# Reading the interface of a nanobody designed against a RelE/ParE family toxin

The target was a RelE/ParE family toxin from a type II toxin-antitoxin system of Bacillota. Its binding site combined an exposed strand with neighbouring helices, forming a partly hydrophobic surface bordered by lysines.

Target sequence: MKVLVDQSVFLFLKENKISISKEIKEIISSLKNFPKMYPRIANDDSIRHFFIKNIEFGYMIDEDKIIIADCKFTKSNKTLKIKRYLNKLTNR

Starting nanobody: EVQLVESGGRLVRTGGSLRLSCAASGYTPSTPEAGWFRQAPGKEREVVAAISLFDGSTWYADSVKGRFTISRDNAKNTVYLQMNSLKPEDTAVYYCARGRRFTLDPMEASDVDYWGQGTQVTVSS

Here is the predicted structure of the unmutated complex.
């Protein structure tokens, strides 16, 4: 299964000078074989998350693709913007 | 709006070398993946080389492996394709490409969000 990492994740890491590309690659490799490896966010069946250090990453499984769509600091009150991705896909 | 501008395409003889450049200008969102595609007359556009911005890893089509080298200059927001030992089969319009999403798989045309206008490379006998 193909794993895609959105540019918003890359931008977040670059702007905050966070170096975790090795850890992300390891998780991408695991997700290719085990897409449902990580738990859902609350009761949302389509949105899952994982953590590296103090950063929460949100991803979704979209047919034959896995999209790591957003991330945030774990203590931030910001909401992961994964639902905007799903809305764009369905509104096509 | 991101604009990608290729340069460096020209006529060269078999065995020659050529370096293509692709500069990005305008508002340029961070794009984690860049690549070069080519399209020969009567053929579909195919990926030639790609480079990841996460770790600098590269990928090459089998037909160009060992002869072509993709690289980038982050300070200039520019991606290069060094082409050595050119063959007539390398004759094509070469397009640079940027994607908003990173993957460990070879870059595909469906992954591309921004295309350049293309630069013609012609390799003569």
């Amino acid at each position: 299964m193909k794993v895609l990492v959105d540019q918003s994740v890359f931008l977040f890491l670059k702007e905050n000078k966070i170096s975790i590309s090795k850890e992300i690659k390891e998780i991408i490799s695991s997700l290719k074989n085990f897409p449902k490896m990580y738990p859902r966010i609350a009761n949302d069946d389509s949105i899952r998350h994982f953590f590296i250090k103090n950063i929460e990453f949100g991803y979704m499984i979209d047919e034959d693709k896995i999209i790591i769509a957003d991330c945030k600091f774990t203590k931030s009150n910001k909401t992961l913007k994964i639902k905007r991705y799903l809305n764009k896909l369905t509104n096509r | 709006e991101v604009q990608l501008v290729e340069s460096g395409g020209r006529l060269v003889r078999t065995g020659g070398s050529l370096r293509l450049s692709c500069a990005a200008s305008g508002y340029t969102p961070s794009t984690p993946e860049a690549g070069w595609f080519r399209q020969a007359p009567g053929k579909e556009r195919e990926v030639v080389a790609a480079i990841s911005l996460f770790d600098g890893s590269t990928w090459y089509a089998d037909s160009v492996k060992g002869r072509f080298t993709i690289s980038r200059d982050n300070a200039k927001n520019t991606v290069y394709l060094q082409m050595n030992s050119l063959k007539p089969e390398d004759t094509a319009v070469y397009y640079c490409a940027r994607g908003r999403r990173f993957t460990l798989d070879p870059m595909e045309a469906s992954d591309v969000d921004y295309w350049g206008q293309g630069t013609q490379v012609t390799v003569s006998s």

Residues are numbered sequentially along each chain, without an antibody numbering scheme. All contacts and outcomes came from evaluating the interfaces of computationally predicted structures, not from experiments.

In the starting model, the nanobody's CDR3 loop ran along the target strand around V3 to V5, while CDR1 and CDR2 gathered around target F10. Each variant carried one mutation and was compared with the parent sequence, meaning the best design up to that point.

## 1. F102L

F102L made a poorer predicted binder. In CDR3, F102 had rested against target V5 and formed a backbone hydrogen bond with it. Leucine can offer the same backbone bond, yet the variant could not be placed reliably, suggesting that the aromatic side chain also mattered.

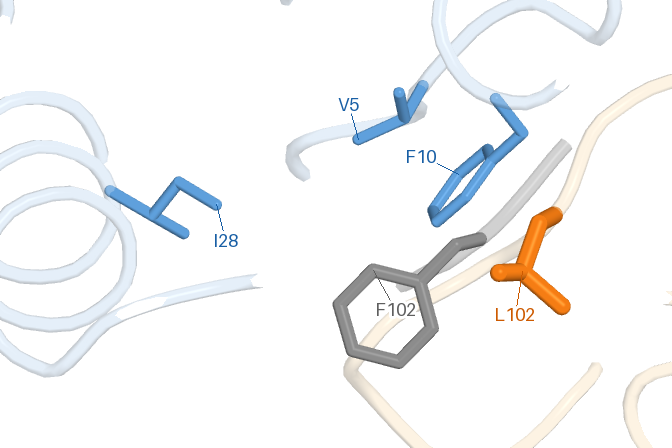
F102L is shown with the old side chain in gray, the new one in orange, and target V5, F10 and I28 in blue. In every panel, a dashed line is a polar contact in that particular model; the text goes by what most predictions agree on, which may be fewer bonds.

## 2. P32N

The CDR1 mutation P32N underperformed in silico. Proline had lain against target Q7 and F10, whereas asparagine left the binding mode uncertain. Proline supplies both a nonpolar surface and a constrained backbone, and either could have been missed.

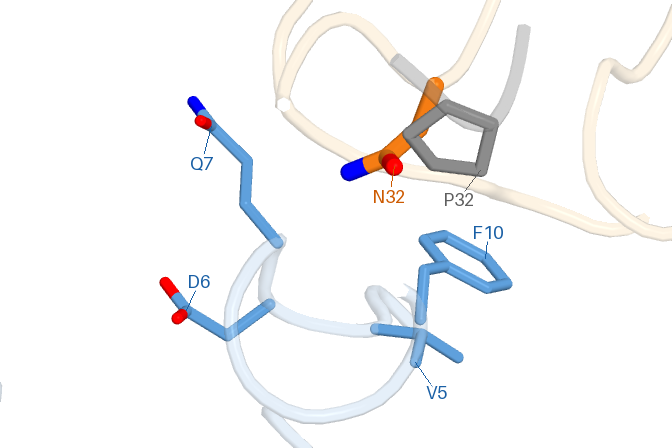
P32N is shown beside target V5, D6, Q7 and F10.

## 3. R101F

R101F gave a better predicted binder and became the parent sequence. The CDR3 arginine had contacted target L4 and V5 and formed a salt bridge with D6. Phenylalanine gave up that charge pair but lay against target L4, V5, D6 and Y85, while binder T103 lost its contact with L4. Covering this patch with a ring apparently outweighed the losses.

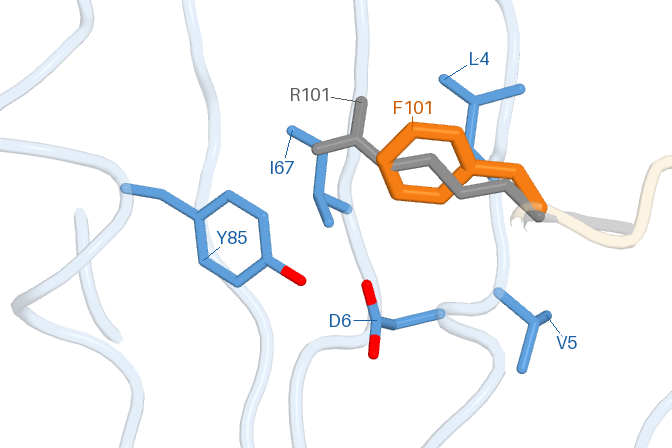
R101F is shown among target L4, V5, D6, I67 and Y85.

## 4. F101D

With F101D, the design became a far poorer predicted binder. The ring that had covered target L4, V5, D6 and Y85 was gone, and no dependable complex emerged. Aspartate probably offered too little nonpolar surface and may also have repelled target D6.

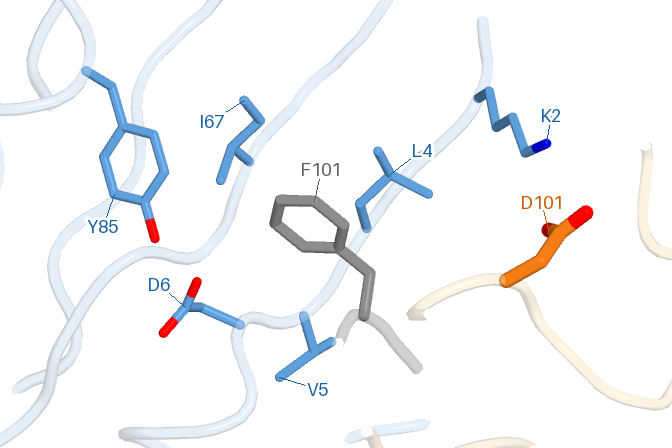
F101D is overlaid on the parent's pose, with target K2, L4, V5, D6, I67 and Y85.

## 5. R100G

R100G underperformed the parent sequence in silico. Glycine preserved this CDR3 position's backbone hydrogen bond to target Q7 but lost the arginine's packing against that residue. A new salt bridge between binder D113 and target R92 did not compensate. The lost packing or a more flexible loop could explain the decline.

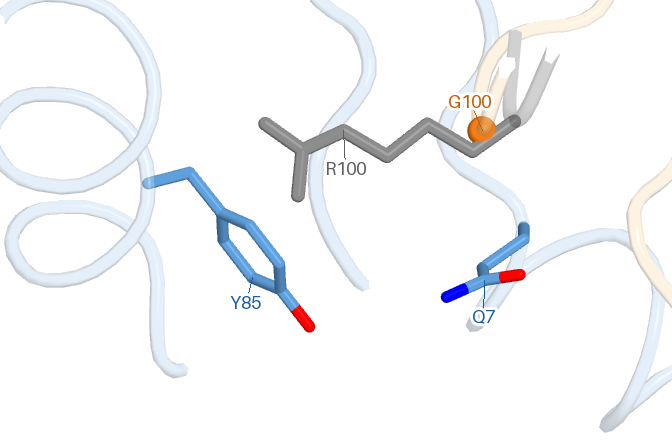
R100G is shown near target Q7 and Y85.

## 6. D105W

D105W underperformed by a wide margin in silico. The CDR3 aspartate had formed a salt bridge with target K32, and with tryptophan the nanobody's placement became uncertain. A bulky, neutral ring was probably a poor substitute for a charge complementary to the lysine.

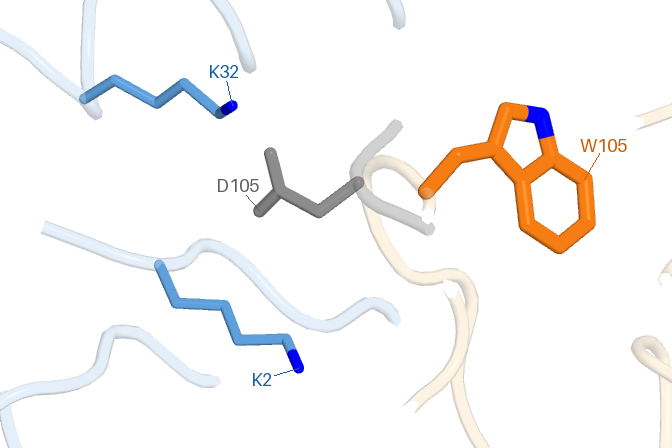
D105W is overlaid on the parent's pose, beside target K2 and K32.

## 7. D55N

A far poorer predicted binder resulted from D55N in CDR2. Aspartate had lain against target K25 and formed a salt bridge with it, while the asparagine variant yielded no trustworthy arrangement. Because the two side chains are nearly the same shape, the comparison pointed to the negative charge as the important feature.

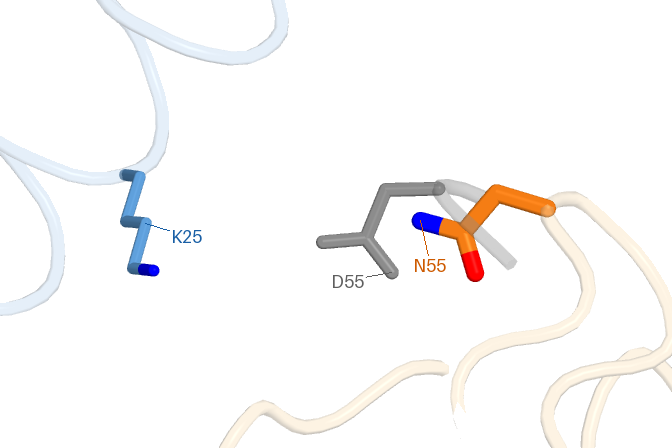
D55N is shown next to target K25.

## 8. L53I

The L53I variant was a poorer predicted binder. This CDR2 leucine only grazed target F10 in the parent sequence, and isoleucine made fuller contact with it. The contacts therefore did not explain the result.

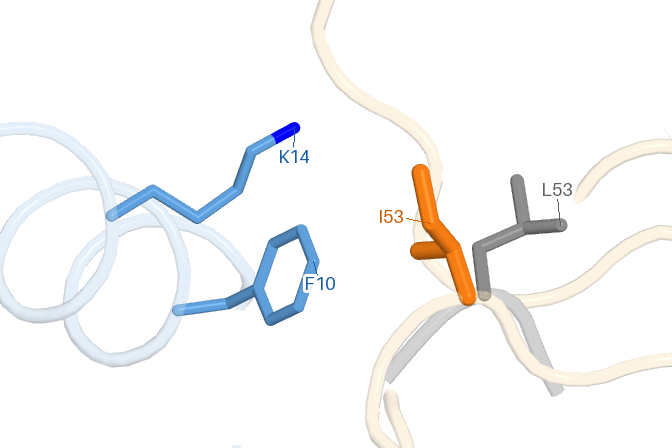
L53I is shown with target F10 and K14.

## 9. T31L

T31L performed about level with the parent sequence in silico and was not carried forward. Both threonine and leucine merely brushed target Q7, although neighbouring binder S30 gained contact with it. This CDR1 side chain seemed to contribute little to the interface.

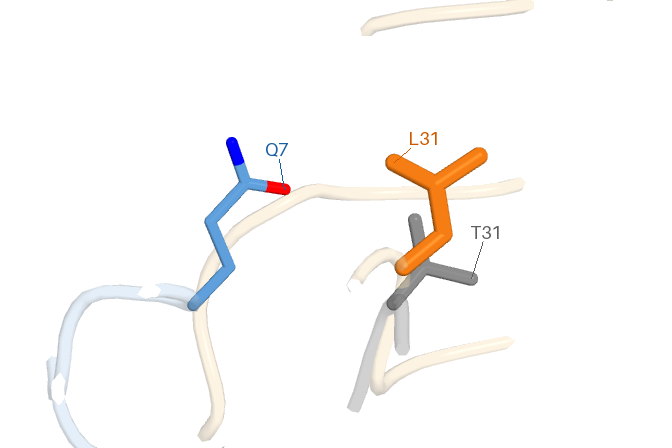
T31L is shown near target Q7.

## 10. R100N

R100N produced a poorer predicted binder. Arginine had engaged target Q7 through packing and a backbone hydrogen bond, but the asparagine variant could not be positioned with confidence. Together with R100G, this suggested that the long, charged side chain contributed something beyond the backbone.

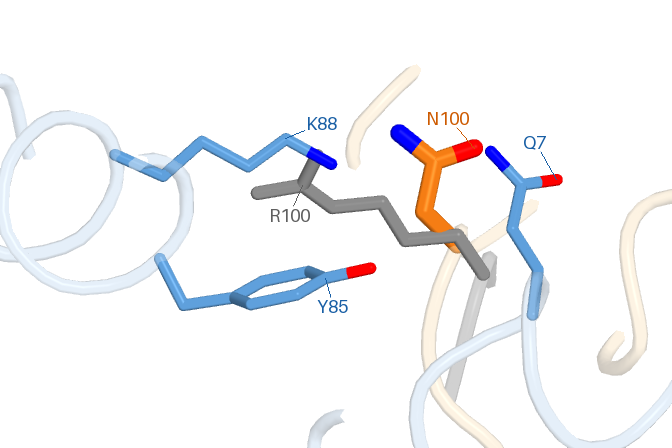
R100N is shown with target Q7, Y85 and K88.

## 11. L104I

In silico, L104I underperformed. The CDR3 leucine had sat against target K25 and I28, whereas isoleucine met I28 and K32. Elsewhere, binder F102 gained contact with target K25, and binder S30 replaced P32 against target Q7. Moving the side chain's branch closer to the backbone may have disturbed the fit despite preserving hydrophobicity.

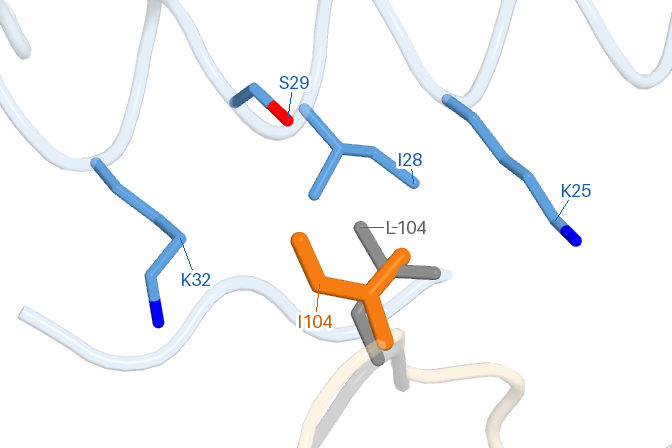
L104I is shown beside target K25, I28, S29 and K32.

## 12. D105A

D105A made a far poorer predicted binder. Alanine removed the acid that had paired with target K32, and no reliable binding mode remained. Since a small residue and the bulky tryptophan both fared badly here, loss of charge was a likelier shared cause than crowding.

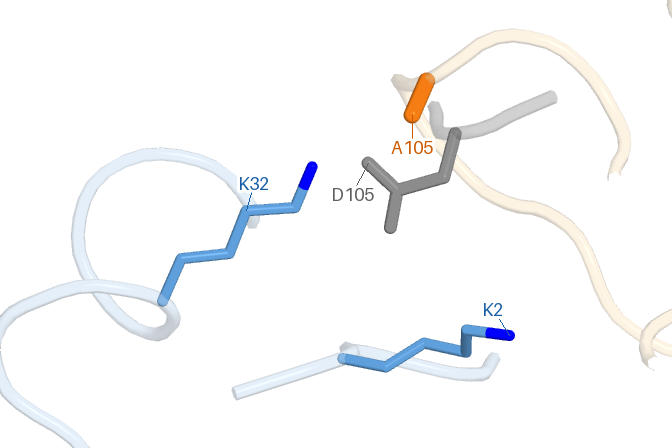
D105A is shown with target K2 and K32.

## 13. F54Y

The CDR2 mutation F54Y underperformed in silico. Phenylalanine had contacted target F10 and S21. Tyrosine kept those contacts, reached target L13 and hydrogen-bonded to the backbone of I20, so the contacts alone did not account for the decline. One possibility is that removing water from the hydroxyl cost more than the new bond returned.

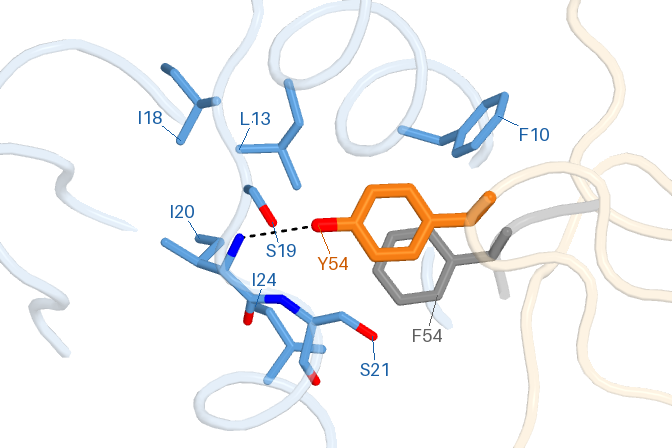
F54Y is shown among target F10, L13, I18, S19, I20, S21 and I24.

## 14. E33Q

E33Q outperformed the parent sequence in silico and was carried forward alongside R101F. Neither glutamate nor glutamine at this CDR1 position touched the target consistently, although binder T103 regained contact with target L4. The benefit was presumably indirect, perhaps through a change in local charge or loop positioning.

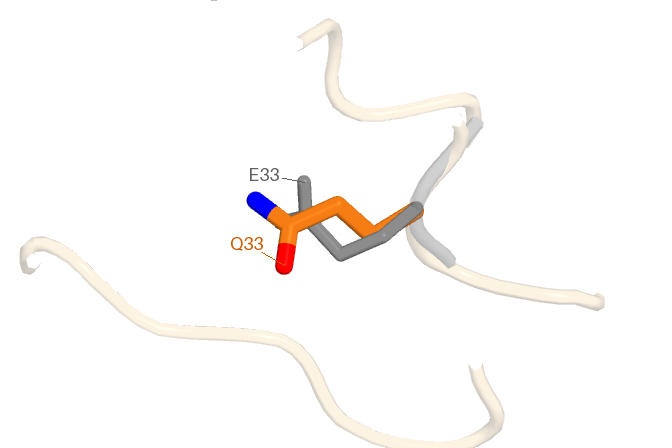
E33Q is shown with no target residue close enough to be drawn.

## 15. F102S

F102S left the design a far poorer predicted binder. In this parent sequence, F102 contacted target V5 and I28 and retained its backbone bond to V5. The serine variant had no convincing placement. As with F102L, the result suggested a need for a large hydrophobic ring between the target's strand and helix.

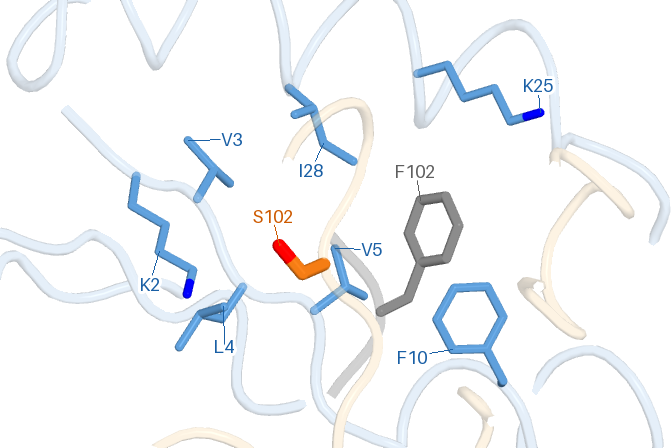
F102S is overlaid on the parent's pose, with target K2, V3, L4, V5, F10, K25 and I28.

## 16. S57Y

S57Y gave a far better predicted binder and joined R101F and E33Q in the parent sequence. The CDR2 serine had scarcely reached target K25, but tyrosine lay against it, plausibly because a broad ring suits lysine's long side chain.

Other changes may have contributed. Binder R100 gained a salt bridge with target D6, and binder F54 and E108 gained packing against target K14 and K2, respectively. Binder S30 lost contact with target L11.

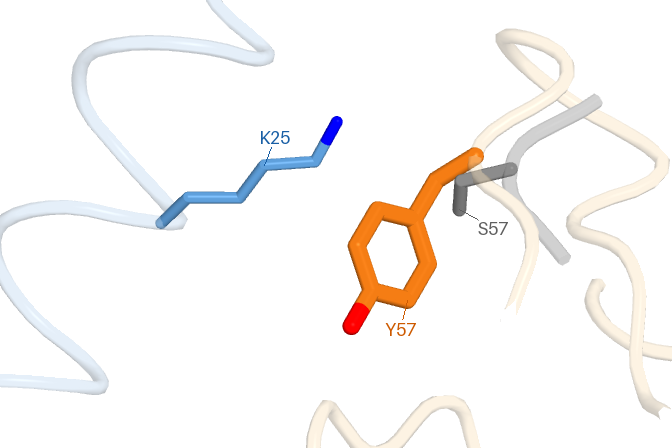
S57Y is shown next to target K25.

## 17. F101V

F101V underperformed sharply in silico. Phenylalanine had covered target L4 and D6, while valine reached only L4. Binder F54 shifted from target K14 to S21, binder D55 lost a hydrogen bond to target S21, and binder R100 lost its salt bridge with target D6. Hydrophobicity alone appeared insufficient at position 101 without the ring's reach.

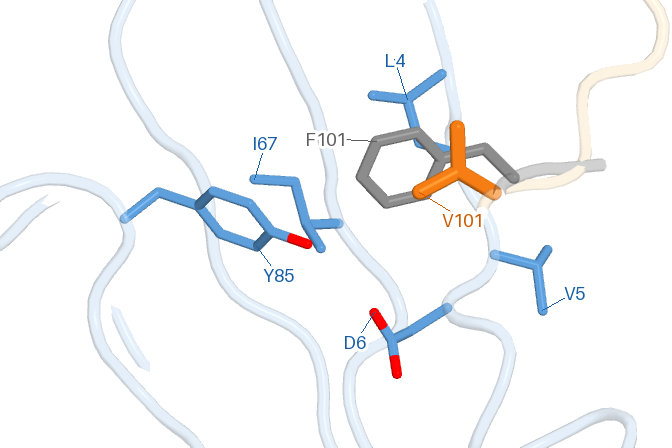
F101V is shown among target L4, V5, D6, I67 and Y85.

## 18. T103E

The T103E variant was a far poorer predicted binder. In CDR3, threonine had hydrogen-bonded to the backbone of target V3. Glutamate exchanged that bond for a salt bridge with target K2, keeping contact with L4.

Binder F101 gained contact with target V5, but the bonds from binder D55 to target S21 and binder R100 to target D6 disappeared, as did binder E108's packing against target K2. Threonine's short-range bond may have held the loop in a way that a flexible charge pair could not.

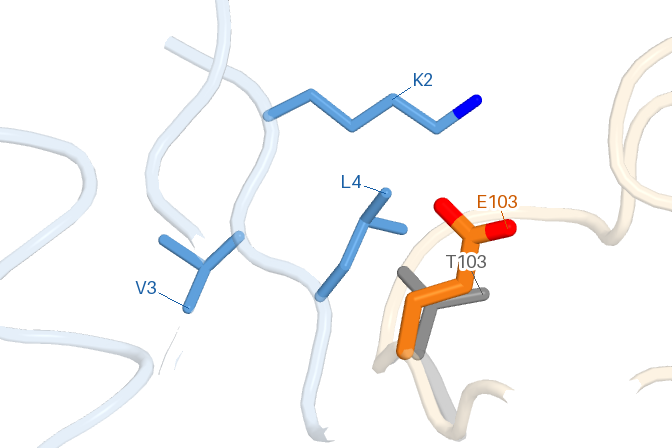
T103E is shown beside target K2, V3 and L4.

## 19. P32N

Applied to the updated parent sequence, P32N underperformed heavily in silico. Proline's packing against target Q7 and F10 gave way to glancing contacts with V5, D6, Q7 and F10. Binder F54 lost contact with target K14, and binder D55 and R100 lost their bonds to target S21 and D6, respectively. Proline thus seemed to help seat the neighbouring loops as well.

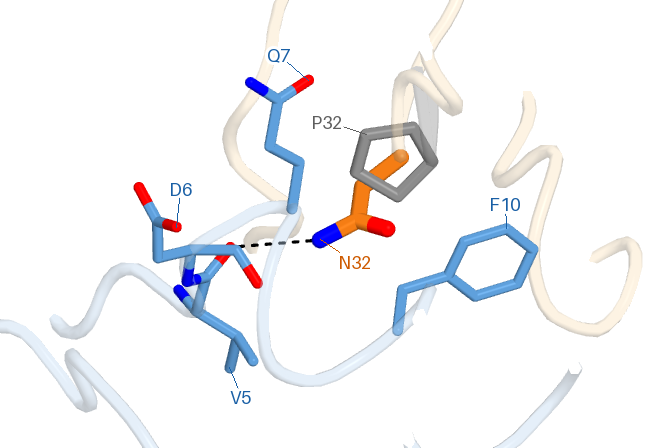
P32N is shown with target V5, D6, Q7 and F10.

## The best design

The highest-ranked design was variant 16, combining E33Q, S57Y and R101F. It was a far better predicted binder than the starting nanobody, and its interface was modelled with confidence.

Final sequence: EVQLVESGGRLVRTGGSLRLSCAASGYTPSTPQAGWFRQAPGKEREVVAAISLFDGYTWYADSVKGRFTISRDNAKNTVYLQMNSLKPEDTAVYYCARGRFFTLDPMEASDVDYWGQGTQVTVSS

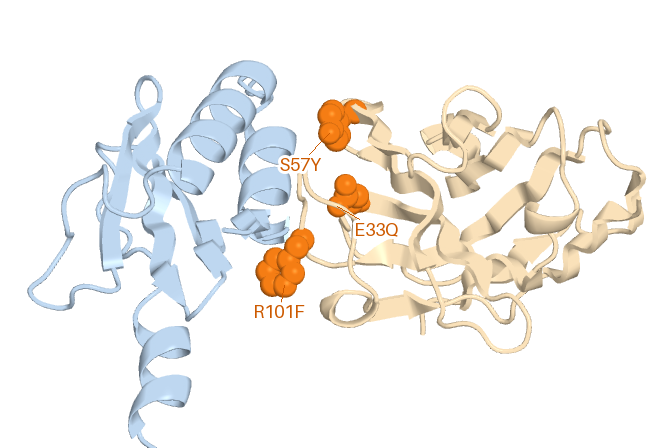
The whole final complex is shown with the target in pale blue, the binder in pale orange, and the side chains from E33Q, S57Y and R101F as orange spheres.

## What this target wants from a binder

Along the target strand, the predictions favored a CDR3 that combined hydrogen bonds to the backbone with well-fitted side chains. Binder R100, F102 and T103 bonded to target Q7, V5 and V3, respectively. Phenylalanine was preferred at binder positions 101 and 102, and leucine over isoleucine at 104.

On the helices, the predictions favored binder P32 and F54 against target F10, and tyrosine at 57 against target K25. The surrounding lysines suited acidic partners, notably binder D55 for target K25 and binder D105 for target K32. Binder E108 and D111 also paired with target K2, and D111 with K65, although neither was varied. Just off the interface, glutamine was preferred to glutamate at binder position 33.

The predictions argued against neutralizing binder D55 or D105, shortening R100, shrinking F101 or F102, or trading T103's hydrogen bond for a charge. Even the conservative mutations L53I and F54Y gave poorer predicted binders despite added contact, so neither chemical similarity nor extra contact was a safe guide.